Engineer: The target is the glutaredoxin-like protein DUF836 from Thiotrichaceae: MSILSKELIVYYRDGCHLCDQATDSLITLQQELGYEIKQIDIDNDPQVTEVMRKQYHADIPVITYQDEVIFYHFFDEIAVRQALAKNS

The starting antibody Fv, numbered sequentially along each chain: VH: QVQLVQSGAEVKKPGSSVKVSCKASGGTYKNDYTSWVRQAPGQGLEWMGGIIQFSGTTNYAQKFQGRVTITADESTSTAYMELSSLRSEDTAVYYCARIEDFPLGNQKEYWGRGTLVTVSS VL: DIQMTQSPSTLSASVGDRVTITCRASEGEYIDVAWYQQKPGKAPKLLIYKDDILQSGVPSRFSGSRSGTEFTLTISSLQPDDFATYYCQQHYGGLPTFGGGTKVEIK

Modelled complex:
Amino acid sequence: MSILSKELIVYYRDGCHLCDQATDSLITLQQELGYEIKQIDIDNDPQVTEVMRKQYHADIPVITYQDEVIFYHFFDEIAVRQALAKNS
Amino acid sequence: QVQLVQSGAEVKKPGSSVKVSCKASGGTYKNDYTSWVRQAPGQGLEWMGGIIQFSGTTNYAQKFQGRVTITADESTSTAYMELSSLRSEDTAVYYCARIEDFPLGNQKEYWGRGTLVTVSS
Amino acid sequence: DIQMTQSPSTLSASVGDRVTITCRASEGEYIDVAWYQQKPGKAPKLLIYKDDILQSGVPSRFSGSRSGTEFTLTISSLQPDDFATYYCQQHYGGLPTFGGGTKVEIK
Repeated sequence: MSILSKELIVYYRDGCHLCDQATDSLITLQQELGYEIKQIDIDNDPQVTEVMRKQYHADIPVITYQDEVIFYHFFDEIAVRQALAKNS
Repeated sequence: QVQLVQSGAEVKKPGSSVKVSCKASGGTYKNDYTSWVRQAPGQGLEWMGGIIQFSGTTNYAQKFQGRVTITADESTSTAYMELSSLRSEDTAVYYCARIEDFPLGNQKEYWGRGTLVTVSS
Repeated sequence: DIQMTQSPSTLSASVGDRVTITCRASEGEYIDVAWYQQKPGKAPKLLIYKDDILQSGVPSRFSGSRSGTEFTLTISSLQPDDFATYYCQQHYGGLPTFGGGTKVEIK
């Protein structure tokens, strides 16, 4: 039986200081909330479309849950908690 | 219809501090970002810093780091900007701006009317 | 910080003219630009974001474009309501910077 997991997607770019900070904060909060973290390099990952790259490129890091953006630029713990509670 | 109401004009002495408020009325989202922008007389726009209203996460322009403190009271939908160690060149109109519905290609942005801060001896 | 060099600083034009305002970014293939309009004694008003997307309620005579690190605001046929000062802004890394502004005056 597959266990449905909560997965956050972090859209990032190499050398992005804010992206590193957001990922570190998500890893810390992960111990409490139990979600999975997937990282997608917006410049090099073949899953990233041209439309998505244009939408996100200046606003990274962009964090999504279930295909909805929950926060961008600056880590927002409350946004993470609200997103997971709403859809769990 | 969101309206941003800023506190009134202030006259300050050099070396003192000023705290400007920005209250949102109407339908606001808890995850709004409030930005502070100033404009000296006859000059251009200068971004100072911003805050995520509900979480309190802040970011500041390097020029103001150490002199500016931005805070929020989510229960009243109010943001505050405090600028310390005032100098005559800090005389400006201080605007707040609030950004909603980012980033899915739709951006709602609201501005206060501005608060004139005059720094004179 | 990414610097935005805006030109011209002042532009004289007549109603009906095509007006072009330019911003050049010092760096950053990854930035996008917003354009603001400001009238004396008023707060700035967002016209365009992400280089070329019109804000709701902005007339279609306004348009934006980019070529590399050069960004352009165009007013296809200047109207009396368009005499104002215009600013570009980038926000990469959560650290916005504005251009110096372009005042569009009646000729």

Analyst: Every structure and outcome here is a computed prediction, and none is a laboratory measurement.

Engineer: What does arginine in place of VH Lys30 do?

Analyst: It comes out level in the prediction, so the parent sequence stands. This CDR-H1 lysine only grazes target Gln82, while arginine rests against target Glu68 and forms a salt bridge with it. The added charge pair brings no clear gain.

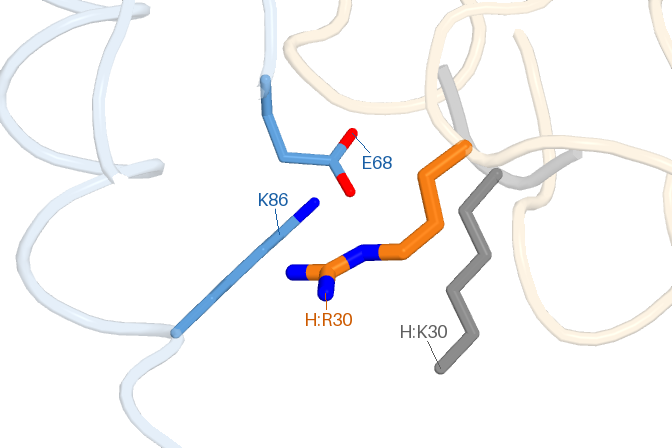
Arginine in place of VH Lys30 near target Glu68 and Lys86, with the old side chain gray, the new one orange and the target blue. Dashes in these pictures mark polar contacts in a single prediction; the text goes by what most predictions agree on, which may be fewer bonds.

Engineer: And glutamate in place of VH Phe54?

Analyst: That underperforms in silico and is dropped. The CDR-H2 phenylalanine lies against target Ile78, a nonpolar contact that a charged group would probably suit poorly. The variant cannot be placed reliably, so that remains an inference.

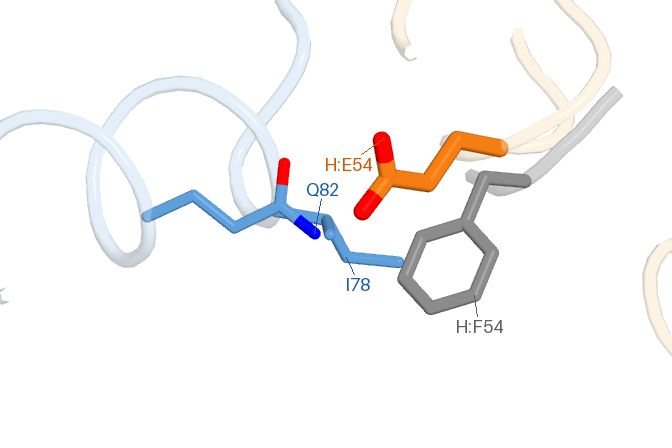
Glutamate in place of VH Phe54, laid onto the earlier pose, with target Ile78 and Gln82.

Engineer: How about glutamate in place of VL Asp32?

Analyst: The swap is predicted to destabilize the complex, so aspartate stays. It sits in CDR-L1 against target Ala58. Glutamate has the same charge and one more methylene, which suggests limited room, though there is no trustworthy pose to confirm it.

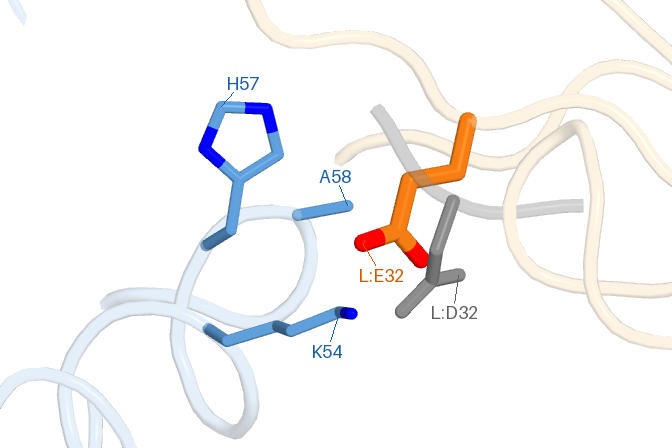
Glutamate in place of VL Asp32, with target Lys54, His57 and Ala58.

Engineer: What happens with aspartate in place of VL Gly93?

Analyst: It comes out ahead in the prediction and becomes the parent sequence. The CDR-L3 glycine only brushes target Leu18, Ala58 and His73. Aspartate nestles against target Cys16 and His17, hydrogen bonding to the His17 side chain and the backbone of His17 and Leu18. Those two residues begin a helix, where free backbone NH groups favor a carboxylate, and that likely explains the gain. The pose also shifts, bringing VH Leu104 onto target Val62 and Tyr72.

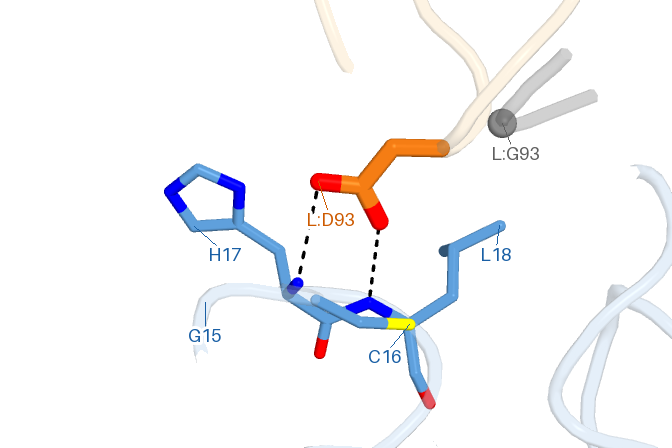
Aspartate in place of VL Gly93, with target Gly15, Cys16, His17 and Leu18.

Engineer: What about leucine in place of VH Asn106, together with phenylalanine in place of VH Lys108?

Analyst: The pair is predicted to stabilize the complex, and both CDR-H3 swaps join the parent sequence. Asparagine hardly reaches target Tyr72, whereas leucine fits against target His73 and Phe74, rings that suit a nonpolar partner. Position 108 has no lasting target contact before or after. Nearby, the VH Gly105 backbone gains hydrogen bonds to target Asp59 and Tyr72, while VH Phe102 loses its bond to Tyr72 and VL Asp93 leaves target Cys16. Leucine offers the more visible explanation, but the trial cannot divide the credit.

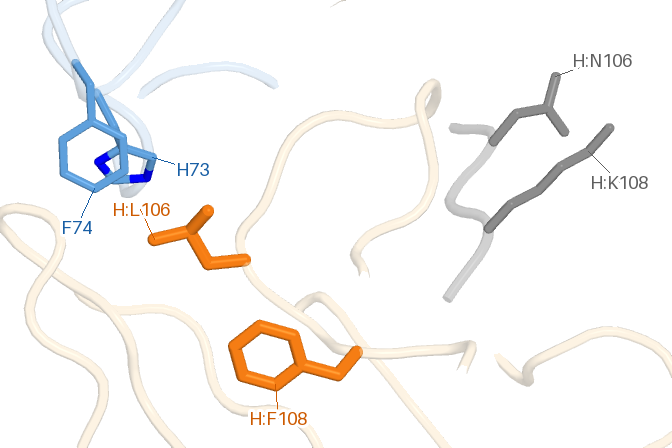
Leucine in place of VH Asn106 and phenylalanine in place of VH Lys108, with target His73 and Phe74.

Engineer: Does glutamine in place of VL Lys50 matter?

Analyst: It performs about the same in silico and is not kept. The CDR-L2 lysine forms a salt bridge with target Asp59 and a hydrogen bond to the backbone of target Gln55. Glutamine merely skims target Lys54 and Gln55, so those bonds appear dispensable.

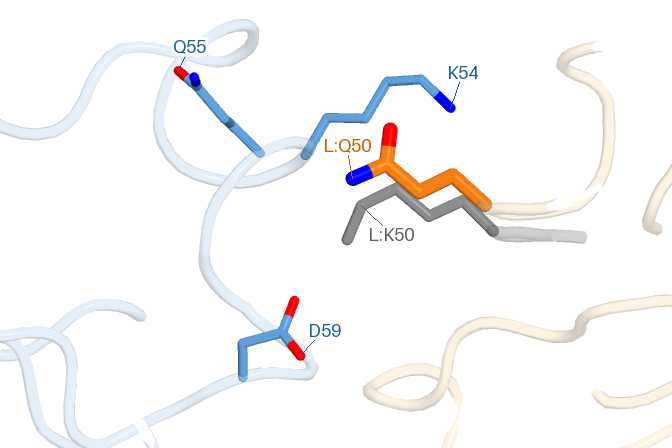
Glutamine in place of VL Lys50, with target Lys54, Gln55 and Asp59.

Engineer: And going back to glycine in place of VL Asp93?

Analyst: That comes out behind in the prediction, so aspartate remains. Without a side chain, the position loses its contact with target His17 and its hydrogen bond to the target Leu18 backbone. This swap is made alone, which supports aspartate's value even with the altered CDR-H3.

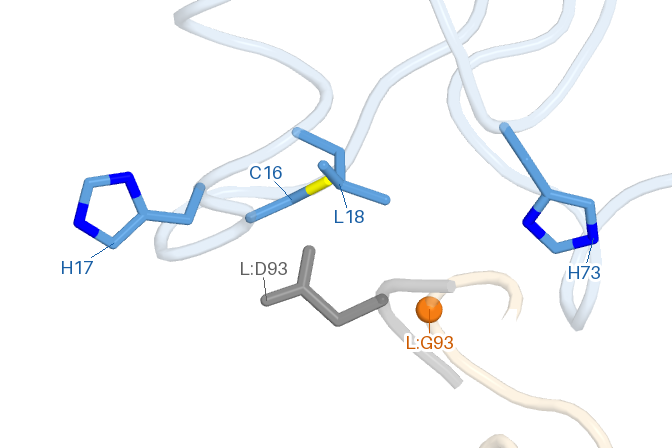
Glycine in place of VL Asp93, with target Cys16, His17, Leu18 and His73.

Engineer: How does tyrosine in place of VH Gly105 fare, with serine in place of VL Tyr92?

Analyst: Together they are predicted to destabilize the complex severely, and neither is kept. The new VH tyrosine leans on target Tyr72, but glycine's backbone bonds to target Asp59 and Tyr72 disappear. In CDR-L3, Tyr92 hydrogen bonds to target Arg13 and covers Ala58 and Ile60, while serine scarcely reaches Ala58. The pose shifts, and VH Tyr33 and Ile52 leave target Phe74. Crowding at one site or lost bulk at the other could be responsible.

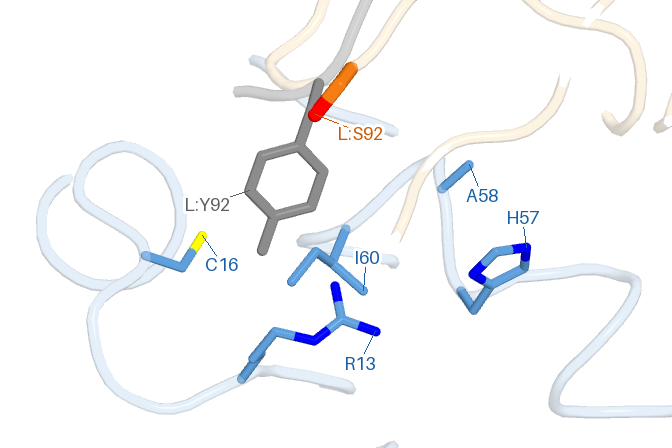
Serine in place of VL Tyr92, with target Arg13, Ala58 and Ile60.

Engineer: What about tyrosine in place of VL Asp52 and arginine in place of VL His91?

Analyst: This variant falls far behind in the prediction and is set aside. CDR-L2 loses its salt bridge to target Lys54, and tyrosine finds no stable partner. In CDR-L3, arginine turns histidine's hydrogen bond to target Asp59 into a salt bridge, but VH Leu104 comes off target Tyr56, Asp59 and Val62. The longer side chain may disturb that packing, although the two swaps cannot be separated.

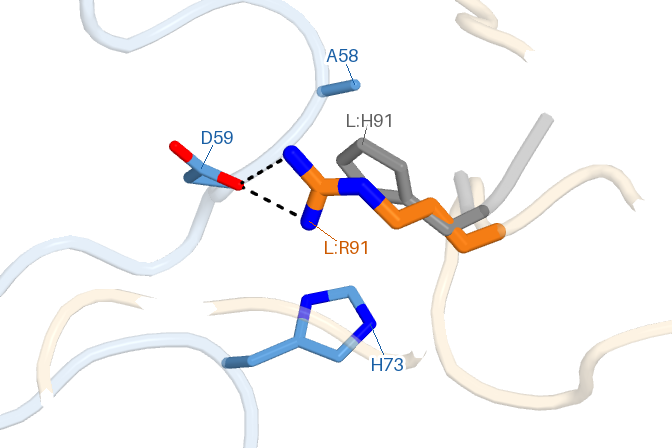
Arginine in place of VL His91, with target Ala58, Asp59 and His73.

Engineer: And phenylalanine in place of VL Tyr30?

Analyst: The prediction is essentially unchanged, and tyrosine stays. Either CDR-L1 ring lies against target Arg13, with the backbone bonding to target His57, so the hydroxyl seems unnecessary. A hydrogen bond from VL Asp32 to His57 is lost without evident cost.

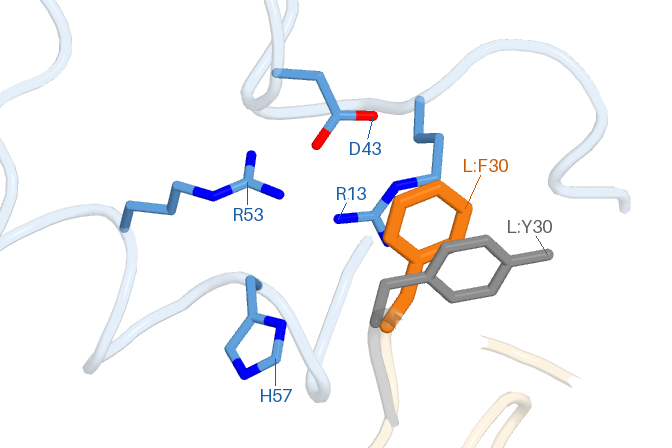
Phenylalanine in place of VL Tyr30, with target Arg13 and His57.

Engineer: What does serine in place of VL Gly94 change?

Analyst: It ties in silico and is not carried forward. This CDR-L3 position bonds to target His73 through its backbone, which serine does equally well. VH Ile52 moves from target Phe74 to Asp76, with no net benefit.

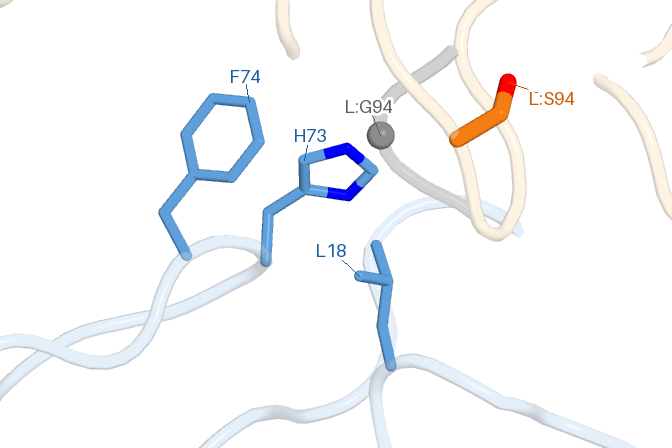
Serine in place of VL Gly94, with target Leu18, His73 and Phe74.

Engineer: Suppose we restore asparagine in place of VH Leu106 and glycine in place of VL Asp93?

Analyst: The combination underperforms in silico, so the parent sequence holds. The Fv takes a different pose. Leucine's packing on target His73 and Phe74 gives way to an asparagine hydrogen bond with target Gln55. Position 93 leaves target His17 and Leu18 and bonds through its backbone to target Ala58 and Asp59. Since glycine alone already does worse, leucine's share remains uncertain.

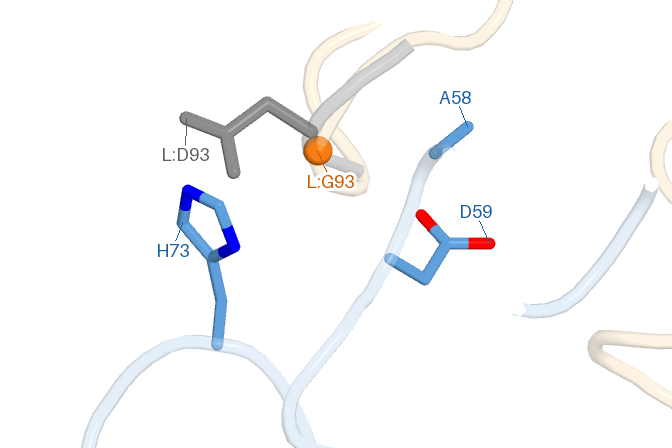
Glycine in place of VL Asp93, with the old binder laid onto the new pose, near target Ala58, Asp59 and His73.

Engineer: How about arginine in place of VH Asn59?

Analyst: It comes out even in the prediction and is not adopted. Both side chains reach from CDR-H2 to rest on target Phe74, so the extra length and charge seem tolerated but add little.

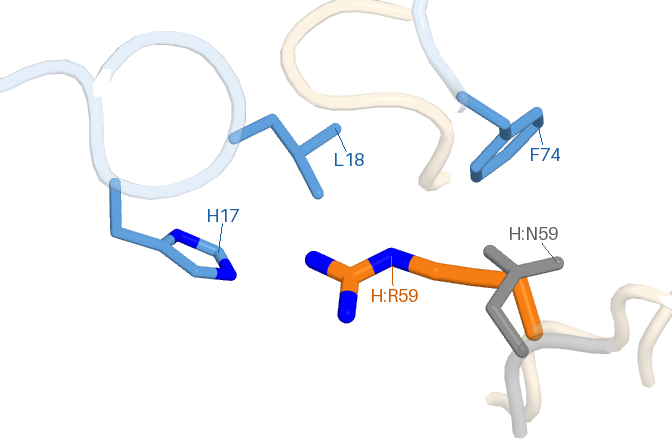
Arginine in place of VH Asn59, with target His17, Leu18 and Phe74.

Engineer: And glycine in place of both VH Gln107 and VL Tyr92?

Analyst: That underperforms by a wide margin in silico, and both are discarded. Position 107 in CDR-H3 has no persistent target contact either way. Removing the VL tyrosine gives up the bond to target Arg13 and the packing on Ala58 and Ile60, and VH Gly105 loses its bond to target Tyr72. Both trials that remove this ring fare very poorly, which points toward it. Each includes another swap, however, and glycine at 107 could loosen CDR-H3.

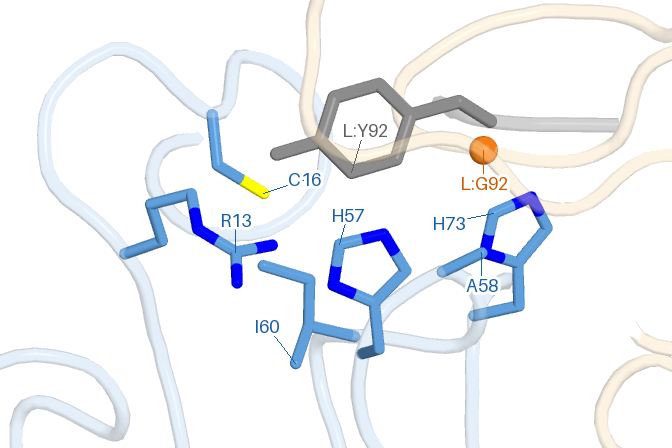
Glycine in place of VL Tyr92, with target Arg13, Ala58, Ile60 and His73.

Engineer: What about serine in place of VL Ile31?

Analyst: It is predicted to leave the complex about as stable, so isoleucine stays. Either residue sits in CDR-L1 at the fringe of target His57 and Ala58, probably with little contact to gain or lose.

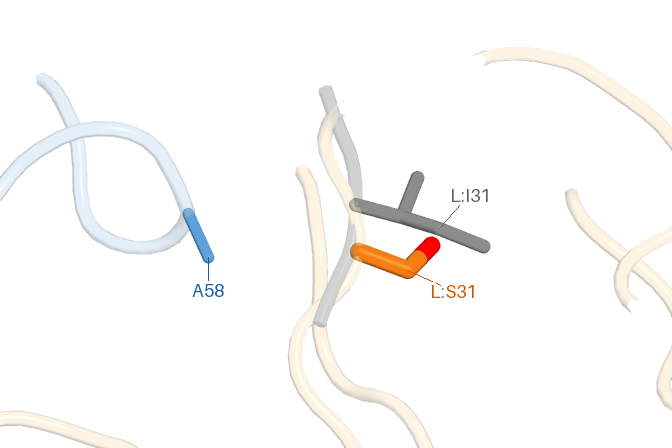
Serine in place of VL Ile31, with target Ala58.

Engineer: And serine in place of VH Leu104?

Analyst: The two run level in silico, and leucine is retained. From CDR-H3 it spans target Tyr56, Asp59, Val62, Val69 and Tyr72. Serine still touches Asp59 and Tyr72, and adds hydrogen bonds to Asp59 and the target Gln55 backbone. Those bonds may offset the lost nonpolar contact.

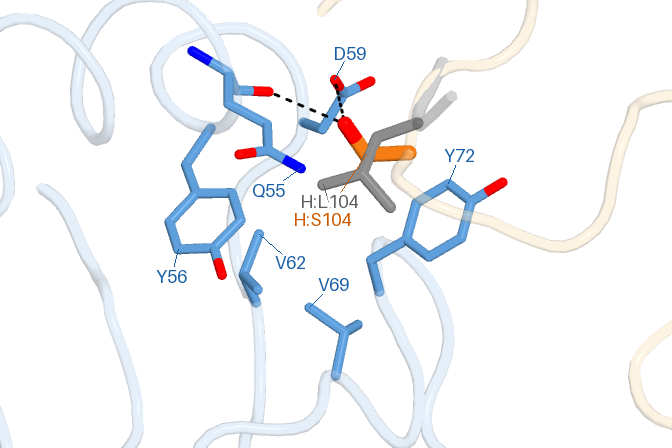
Serine in place of VH Leu104, with target Gln55, Tyr56, Asp59, Val62, Val69 and Tyr72.

Engineer: Which design is best overall?

Analyst: The one with aspartate in place of VL Gly93, leucine in place of VH Asn106 and phenylalanine in place of VH Lys108. It comes out far ahead of the start in the prediction, with moderate confidence in the modelled interface.

Its sequence is: VH: QVQLVQSGAEVKKPGSSVKVSCKASGGTYKNDYTSWVRQAPGQGLEWMGGIIQFSGTTNYAQKFQGRVTITADESTSTAYMELSSLRSEDTAVYYCARIEDFPLGLQFEYWGRGTLVTVSS VL: DIQMTQSPSTLSASVGDRVTITCRASEGEYIDVAWYQQKPGKAPKLLIYKDDILQSGVPSRFSGSRSGTEFTLTISSLQPDDFATYYCQQHYDGLPTFGGGTKVEIK

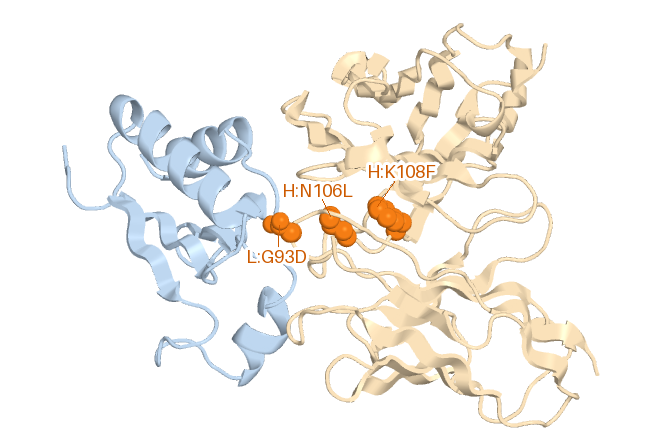
The whole final complex, with the target pale blue, the binder pale orange and the side chains that differ from the start as orange spheres.

Engineer: What does this target want from a binder?

Analyst: Most clearly, the predictions favor aspartate at VL 93, facing the helix start at target His17 and Leu18. They also favor nonpolar contact with target His73 and Phe74, supplied by VH Leu106 and, at Phe74, by VH Tyr33 and Ile52, though leucine's gain is shared with VH Phe108. The evidence from paired swaps suggests keeping VL Tyr92 against target Arg13, Ala58 and Ile60, VH Gly105 beside target Asp59 and Tyr72, and VL His91 and Asp52 facing target Asp59 and Lys54, respectively.

There is latitude elsewhere: either aromatic ring at VL 30, leucine or serine at VH 104, and lysine or glutamine at VL 50. The predictions argue against glutamate at VH 54 or VL 32, glycine at VL 93 and, less directly, a small residue at VL 92. An added salt bridge is not, by itself, a reason to expect tighter binding.